Q: A loop tyrosine on the target touches two binder helices at once. What surrounds it? The target is a glyoxalase/fosfomycin resistance/dioxygenase domain-containing protein from the Terrabacteria group.

Target sequence: MKITTFNPQIITKNAEPLMKLFQELGFEKRHDQEGIGELNVEGIRMKNDDGFYLDISIPETLPAAAKEEKLLPHDMVVIRMNVDDFDAAYQVLEKQGFRNVYANGTVDTKSSRSAVMISPTGFGINVIQHIKH

Starting minibinder: SAELEARQRLLILLRIMSFGNYPDEDDEDYDDEDYWEDYFSKEEYKLAAKIIYERGMAFIKQGPSEEEFHEFAGKLLPKVQKALKEFRQ

The predicted pose of the binder on its target:
Amino acid sequence: MKITTFNPQIITKNAEPLMKLFQELGFEKRHDQEGIGELNVEGIRMKNDDGFYLDISIPETLPAAAKEEKLLPHDMVVIRMNVDDFDAAYQVLEKQGFRNVYANGTVDTKSSRSAVMISPTGFGINVIQHIKH
Amino acid sequence: SAELEARQRLLILLRIMSFGNYPDEDDEDYDDEDYWEDYFSKEEYKLAAKIIYERGMAFIKQGPSEEEFHEFAGKLLPKVQKALKEFRQ
Repeated sequence: MKITTFNPQIITKNAEPLMKLFQELGFEKRHDQEGIGELNVEGIRMKNDDGFYLDISIPETLPAAAKEEKLLPHDMVVIRMNVDDFDAAYQVLEKQGFRNVYANGTVDTKSSRSAVMISPTGFGINVIQHIKH
Repeated sequence: SAELEARQRLLILLRIMSFGNYPDEDDEDYDDEDYWEDYFSKEEYKLAAKIIYERGMAFIKQGPSEEEFHEFAGKLLPKVQKALKEFRQ
């Protein structure tokens, strides 16, 4: 099992201050290219010249009630961890006490399989394997 | 408390769909249009968020244990994915 990407993913009530900060630190939006940015407005990927990625949620589509301060009292960070063997990584994390937030459900698309797994004390890892057709 | 934990878990469920599973720029599939077709539109995110929030809050009001909420979340995911598939068609 090999980790191919390892970067923070930030869950926030307001992405704009973080985007401004990381732009000042040399990051650029990478998945906001023509045609792509309009398809995925809830998440922004940023990258700097040294190849570091950062992902930020953009809460524009959340219901107003879900944006209440009580549900998200502070920003949250999970680690995106791309791997070449999802099942192997999943088993390692389970052995260490992590649990999939969707129980046994993976988020599957044509091109990926993923699960966000949370430790008993709240540390989160988003395990992703990109799958060829 | 169990209710506070369930509310925090619900927030995580709401936000997971927003990150997308973007390919890295050095991935050989980066220029593959099928990867980019996997991303959800704003309307699709609205639909997913609505289902997750409404069903999640209704369940939280029943006073579930941590384990009951965990099992609920597992049953919720395929319903969300089915709704998104039907909406996209």

A: That residue, target Tyr102, meets binder helices 1 and 4. Helix 1 also covers hydrophobic target strands, and the following binder loop reaches a basic patch. All structures and effects here are computed predictions, judged at the interface rather than measured.

Q: What happens with binder Glu25 to Ala and Asp32 to Leu?

A: This mutant is predicted to bind far worse than the start, with no reliable placement. Loop residue Glu25 forms salt bridges with target Arg30 and Lys47, whereas Asp32 has no steady partner. Losing those bridges is the likelier cause, though neither substitution is isolated.

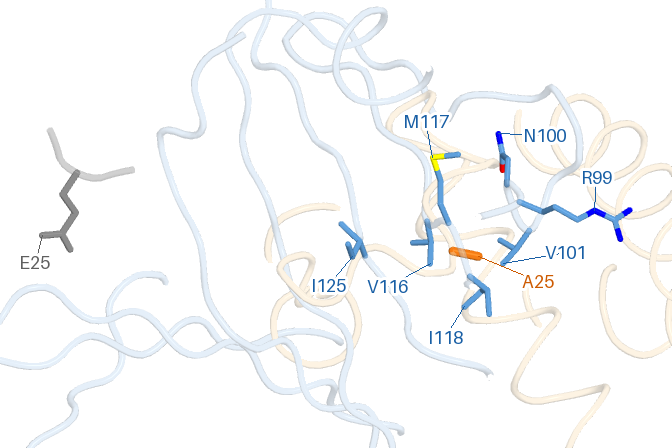
Binder Glu25 to Ala, with the old side chain gray, the new orange, and target residues including Val101 and Ile118 blue. The close-ups each come from a single predicted structure, whose polar contacts are dashed; the description keeps to bonds found in a majority of the models.

Q: And Asp34 to Ser?

A: It ties with the start, which remains the current lead. Neither side chain holds the target from this helix 2 position, although binder Phe19 loses its packing against target Gln9 and Ile11.

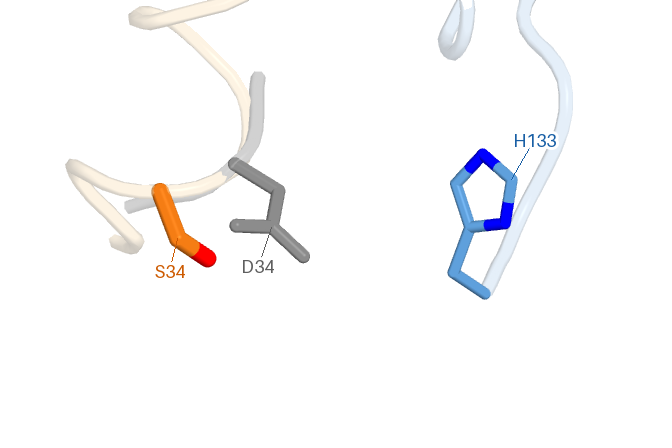
Binder Asp34 to Ser, with target His133.

Q: What about Glu66 to Arg, in helix 4?

A: The prediction is about level, so it is not kept. Glutamate grazes target Arg99 and arginine grazes target Pro120, probably too lightly for charge to matter.

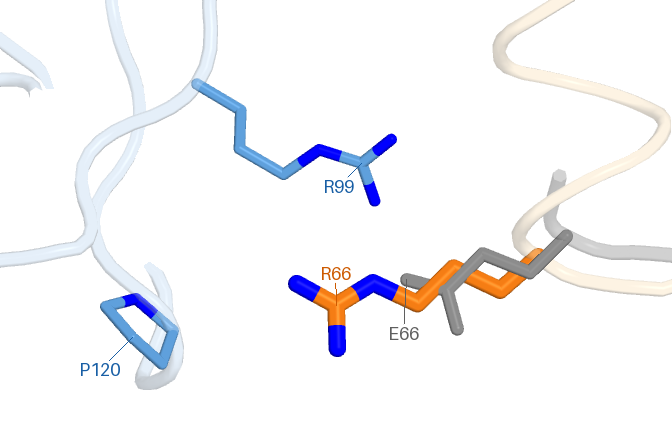
Binder Glu66 to Arg, with target Arg99 and Pro120.

Q: Ile16 to Arg with Lys46 to Tyr?

A: The pair comes out far behind, without a dependable bound structure. In the current lead, Ile16 lies against target Val101, Tyr102 and Val116, and Lys46 against target Thr61. Burying arginine's charge in that hydrophobic patch could be costly, but the tyrosine may contribute.

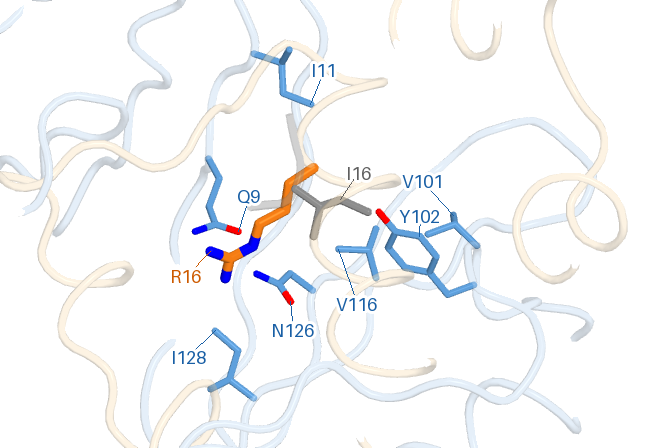
Binder Ile16 to Arg, with target Val101, Tyr102 and Val116.

Q: How do Arg9 to Lys, Gly20 to Asn, Asp24 to Asn and Asp31 to Tyr fare?

A: Together they are predicted to bind better, and become the current lead. In the loop, Asn20 adds a backbone hydrogen bond to target Arg45, where glycine had only glancing contacts. Asn24 replaces salt bridges to target Arg45 and Arg80 with hydrogen bonds, suggesting a neutral amide suffices. Binder positions 9 and 31 have no steady contacts, and the credit cannot be divided.

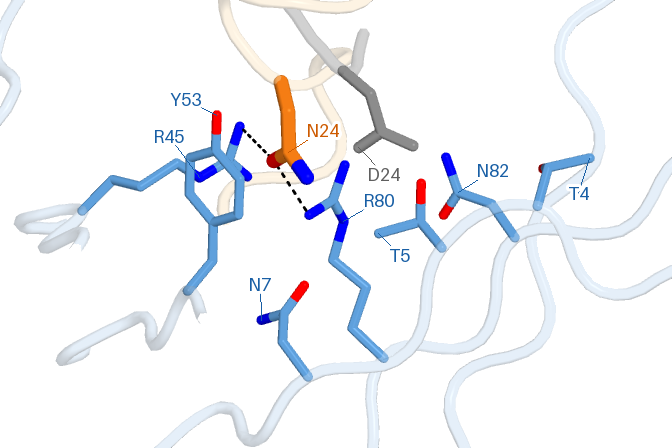
Binder Asp24 to Asn, with target Arg45, Tyr53 and Arg80.

Q: What if Asn20 then goes to Arg?

A: That is far inferior by the score. The backbone bond to target Arg45 gives way to packing on target Gly43, and the binder shifts, losing contacts with target Leu62 and Glu42. A long, positive side chain may fit poorly beside the basic patch.

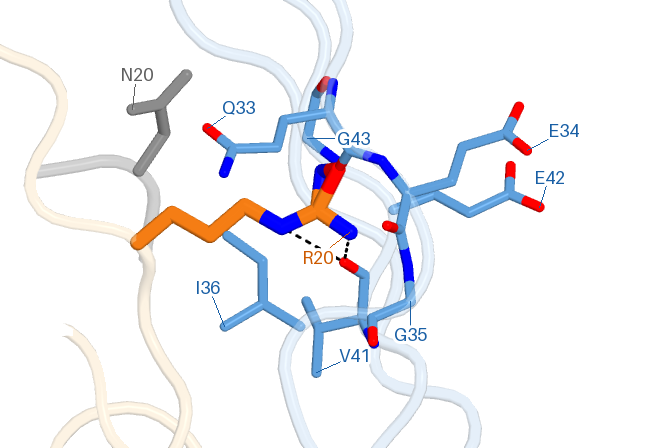
Binder Asn20 to Arg, with target Glu42 and Gly43.

Q: Leu10 to Phe with Ala73 to Ser?

A: This mutant comes out ahead in the prediction and becomes the current lead. Leu10 has no steady contact, but the larger Phe10 reaches target Met76 and Ile118, a hydrophobic surface suited to a ring. In helix 4, Ser73 hydrogen-bonds to the backbone of target Val101, where alanine rested on target Tyr102. The binder also shifts, pairing its Lys9 with target Glu69. Either substitution could be responsible.

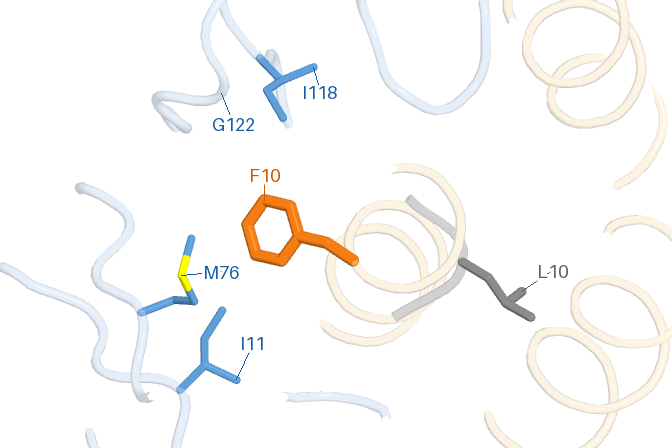
Binder Leu10 to Phe, with target Met76 and Ile118.

Q: What of Leu14 to Trp, Pro23 to Asp, Asp26 to Tyr and Trp36 to Val?

A: They score about the same and are not carried forward. In a shifted pose, Trp14 reaches target Ile11, Met76 and Val78. However, Asp23 loses a backbone bond to target Arg45, Tyr26 the salt bridge to target Lys47, and Val36 the packing on target Ile36 and Leu39. Gains and losses may cancel.

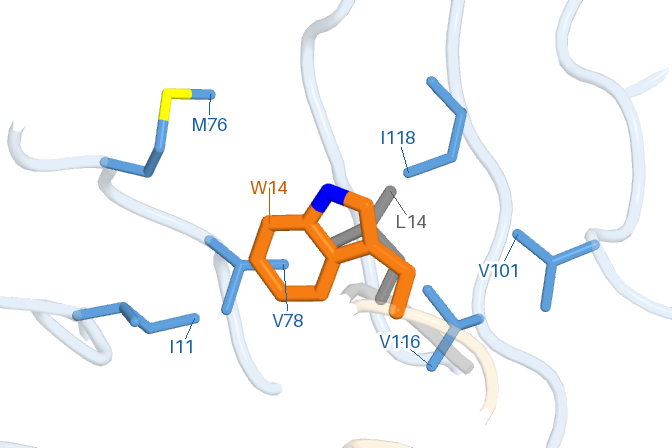
Binder Leu14 to Trp, with target Ile11, Met76 and Val78.

Q: Lys50 to Tyr with Leu77 to Asp?

A: Predicted binding is far worse, and the binder's position becomes uncertain. Lys50 only brushes target Pro63, but Leu77 rests on target Tyr102, Gly105 and Thr106, where a short, charged side chain is probably a poor replacement.

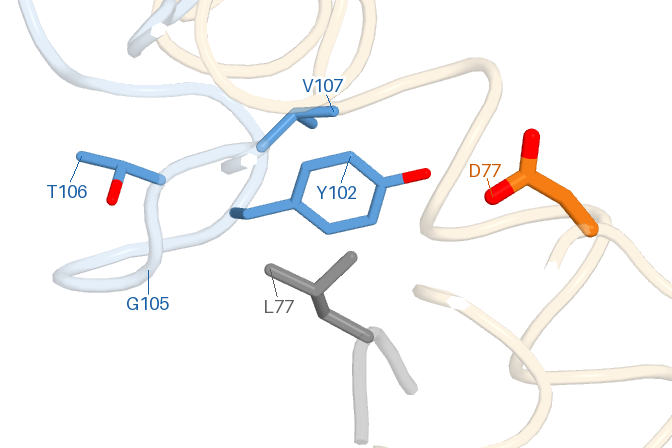
Binder Leu77 to Asp, with target Tyr102, Gly105 and Thr106.

Q: And Arg7 to Phe, Asn20 to Arg, Tyr22 to Phe and Asp38 to Tyr?

A: These fall far behind the current lead. Phe7 loses hydrogen bonds to the backbone of target Ser119 and Pro120, and Tyr38 loses those to target Thr109, Lys110 and Ser111. Phe22 keeps its backbone bond to target Arg80 but not Arg45, while Arg20 retains contact with target Glu42. The lost polar contacts plausibly add up.

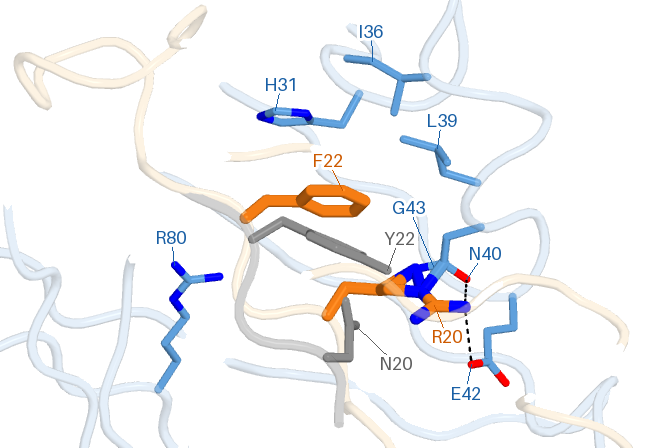
Binder Tyr22 to Phe and Asn20 to Arg, with target His31, Glu42 and Arg80.

Q: What does Leu77 to Lys do alone?

A: It is predicted to bind far worse, with no trustworthy pose. Both charges now fare badly here, suggesting that the surface around target Tyr102 needs leucine's nonpolar packing.

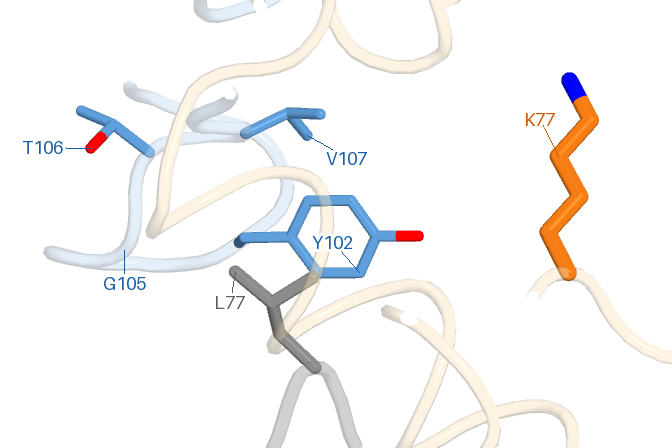
Binder Leu77 to Lys, with target Tyr102, Gly105 and Thr106.

Q: And Lys9 to Glu?

A: The score hardly moves, and lysine stays. The salt bridge to target Glu69 disappears while packing on target Leu71 persists, so the bridge seems dispensable.

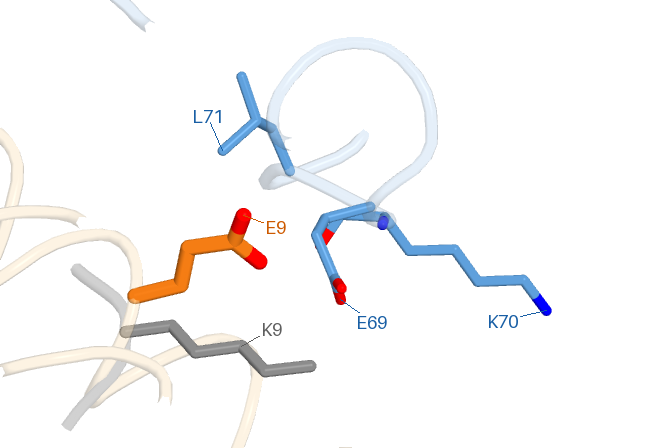
Binder Lys9 to Glu, with target Glu69 and Leu71.

Q: How about Tyr22 to Phe, Tyr35 to Asp, Tyr45 to Ile and Leu77 to His?

A: The mutant is far inferior by the score and cannot be placed reliably. In the current lead, Tyr22's backbone bonds to target Arg45 and Arg80, Tyr35 engages target Ser111 and His130, and Tyr45 touches target Glu42. Removing Leu77 might suffice as an explanation, but the effects are entangled.

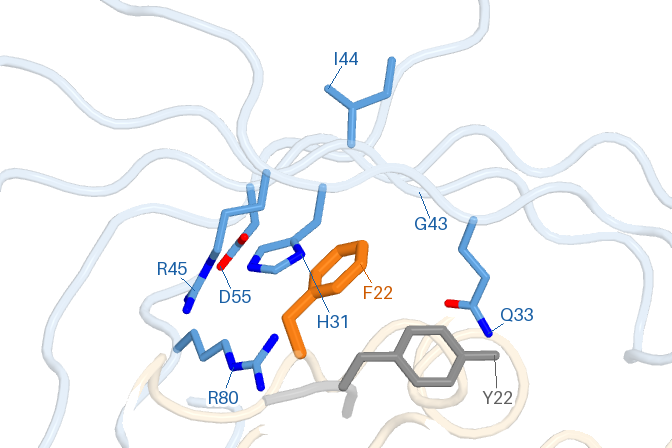
Binder Tyr22 to Phe, with target His31, Arg45 and Arg80.

Q: Glu33 to Ser with Tyr53 to Glu?

A: The prediction puts it far behind, with no convincing complex. Glu33 lacks a steady partner, whereas Tyr53, in helix 3, covers target Ala65, Ala66 and Leu71 and bonds to the backbone of that Ala65. Glutamate probably cannot replace the ring on this nonpolar patch.

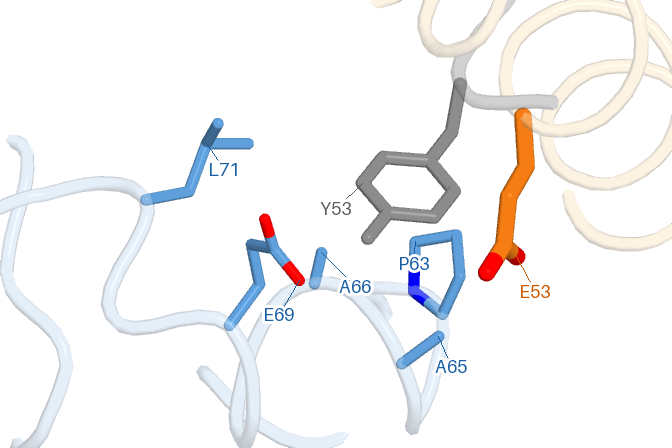
Binder Tyr53 to Glu, with target Ala65, Ala66 and Leu71.

Q: Met17 to Ser, in helix 1?

A: It comes out roughly even and is not adopted. Methionine lies against target Gln9 and Ile11, while serine only skims the surface, so that packing apparently adds little.

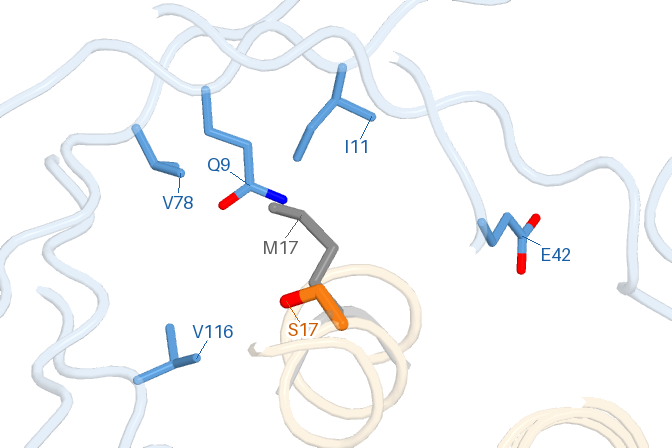
Binder Met17 to Ser, with target Gln9 and Ile11.

Q: And its neighbor, Ser18 to Ala?

A: Alanine is superior by the score and joins the current lead. Both residues only graze target Tyr102, Val107, Ser114 and Val116, so local contacts do not explain the gain. A methyl group may suit the helix and its largely nonpolar surroundings better. Elsewhere, binder Tyr22 gains contact with target Ile36.

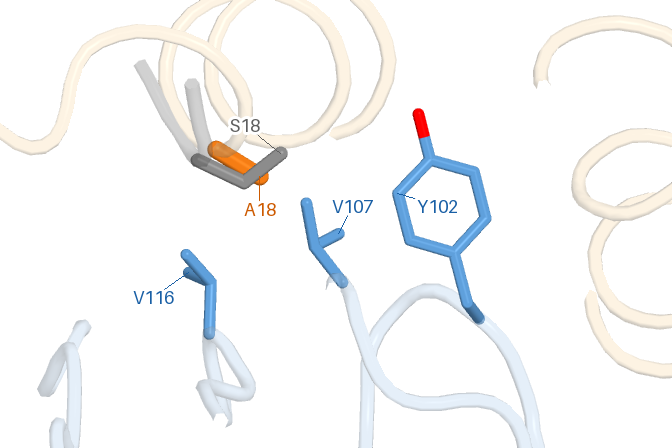
Binder Ser18 to Ala, with target Tyr102, Val107 and Val116.

Q: What about Asn20 to Asp, Tyr39 to His, Met57 to His and His70 to Val?

A: They are predicted to bind far worse. The first three weaken or lose packing on target Glu42, Leu39 and Glu69, respectively. Val70 still touches target Ala103 but cannot supply histidine's hydrogen bond to target Arg99. Any of these losses could matter.

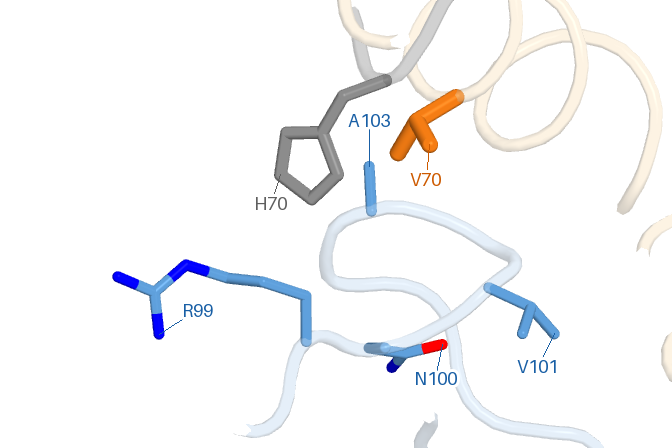
Binder His70 to Val, with target Arg99 and Ala103.

Q: Which design is best overall?

A: The one carrying Arg9 to Lys, Leu10 to Phe, Ser18 to Ala, Gly20 to Asn, Asp24 to Asn, Asp31 to Tyr and Ala73 to Ser. It is predicted to bind far better than the start.

Its sequence: SAELEARQKFLILLRIMAFNNYPNEDDEDYYDEDYWEDYFSKEEYKLAAKIIYERGMAFIKQGPSEEEFHEFSGKLLPKVQKALKEFRQ

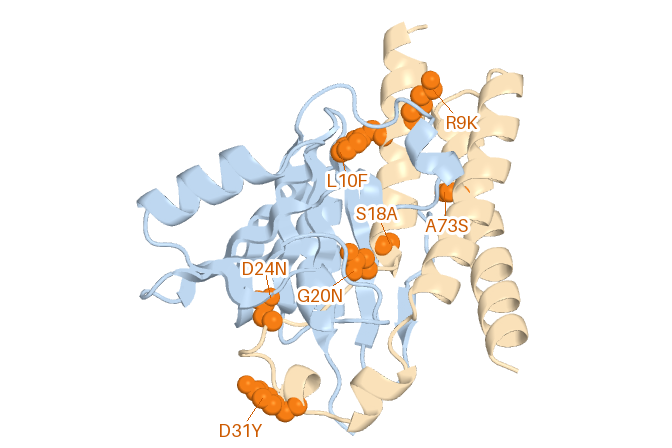
The final complex, with the target pale blue, the binder pale orange and substituted side chains as orange spheres.

Q: So what does this target want from a binder?

A: The predictions favor a hydrophobic helix 1, with binder Phe10, Leu11 and Leu14 around target Ile118, and alanine at 18. They favor nonpolar Leu77 against target Tyr102 and aromatic binder Tyr53 against target Ala65 and Leu71. Around the basic patch, they favor a hydrogen-bonding binder loop containing Asn20, Tyr22, Asn24 and acidic Glu25. Binder Arg7, Asp38, His70 and Ser73 supply further polar anchors, although most of these preferences rest on combined substitutions.

The clearest things to avoid in the binder are lysine at 77 and arginine at 20. Charge at 53, aspartate at 77 and stripping several polar anchors at once also look unfavorable.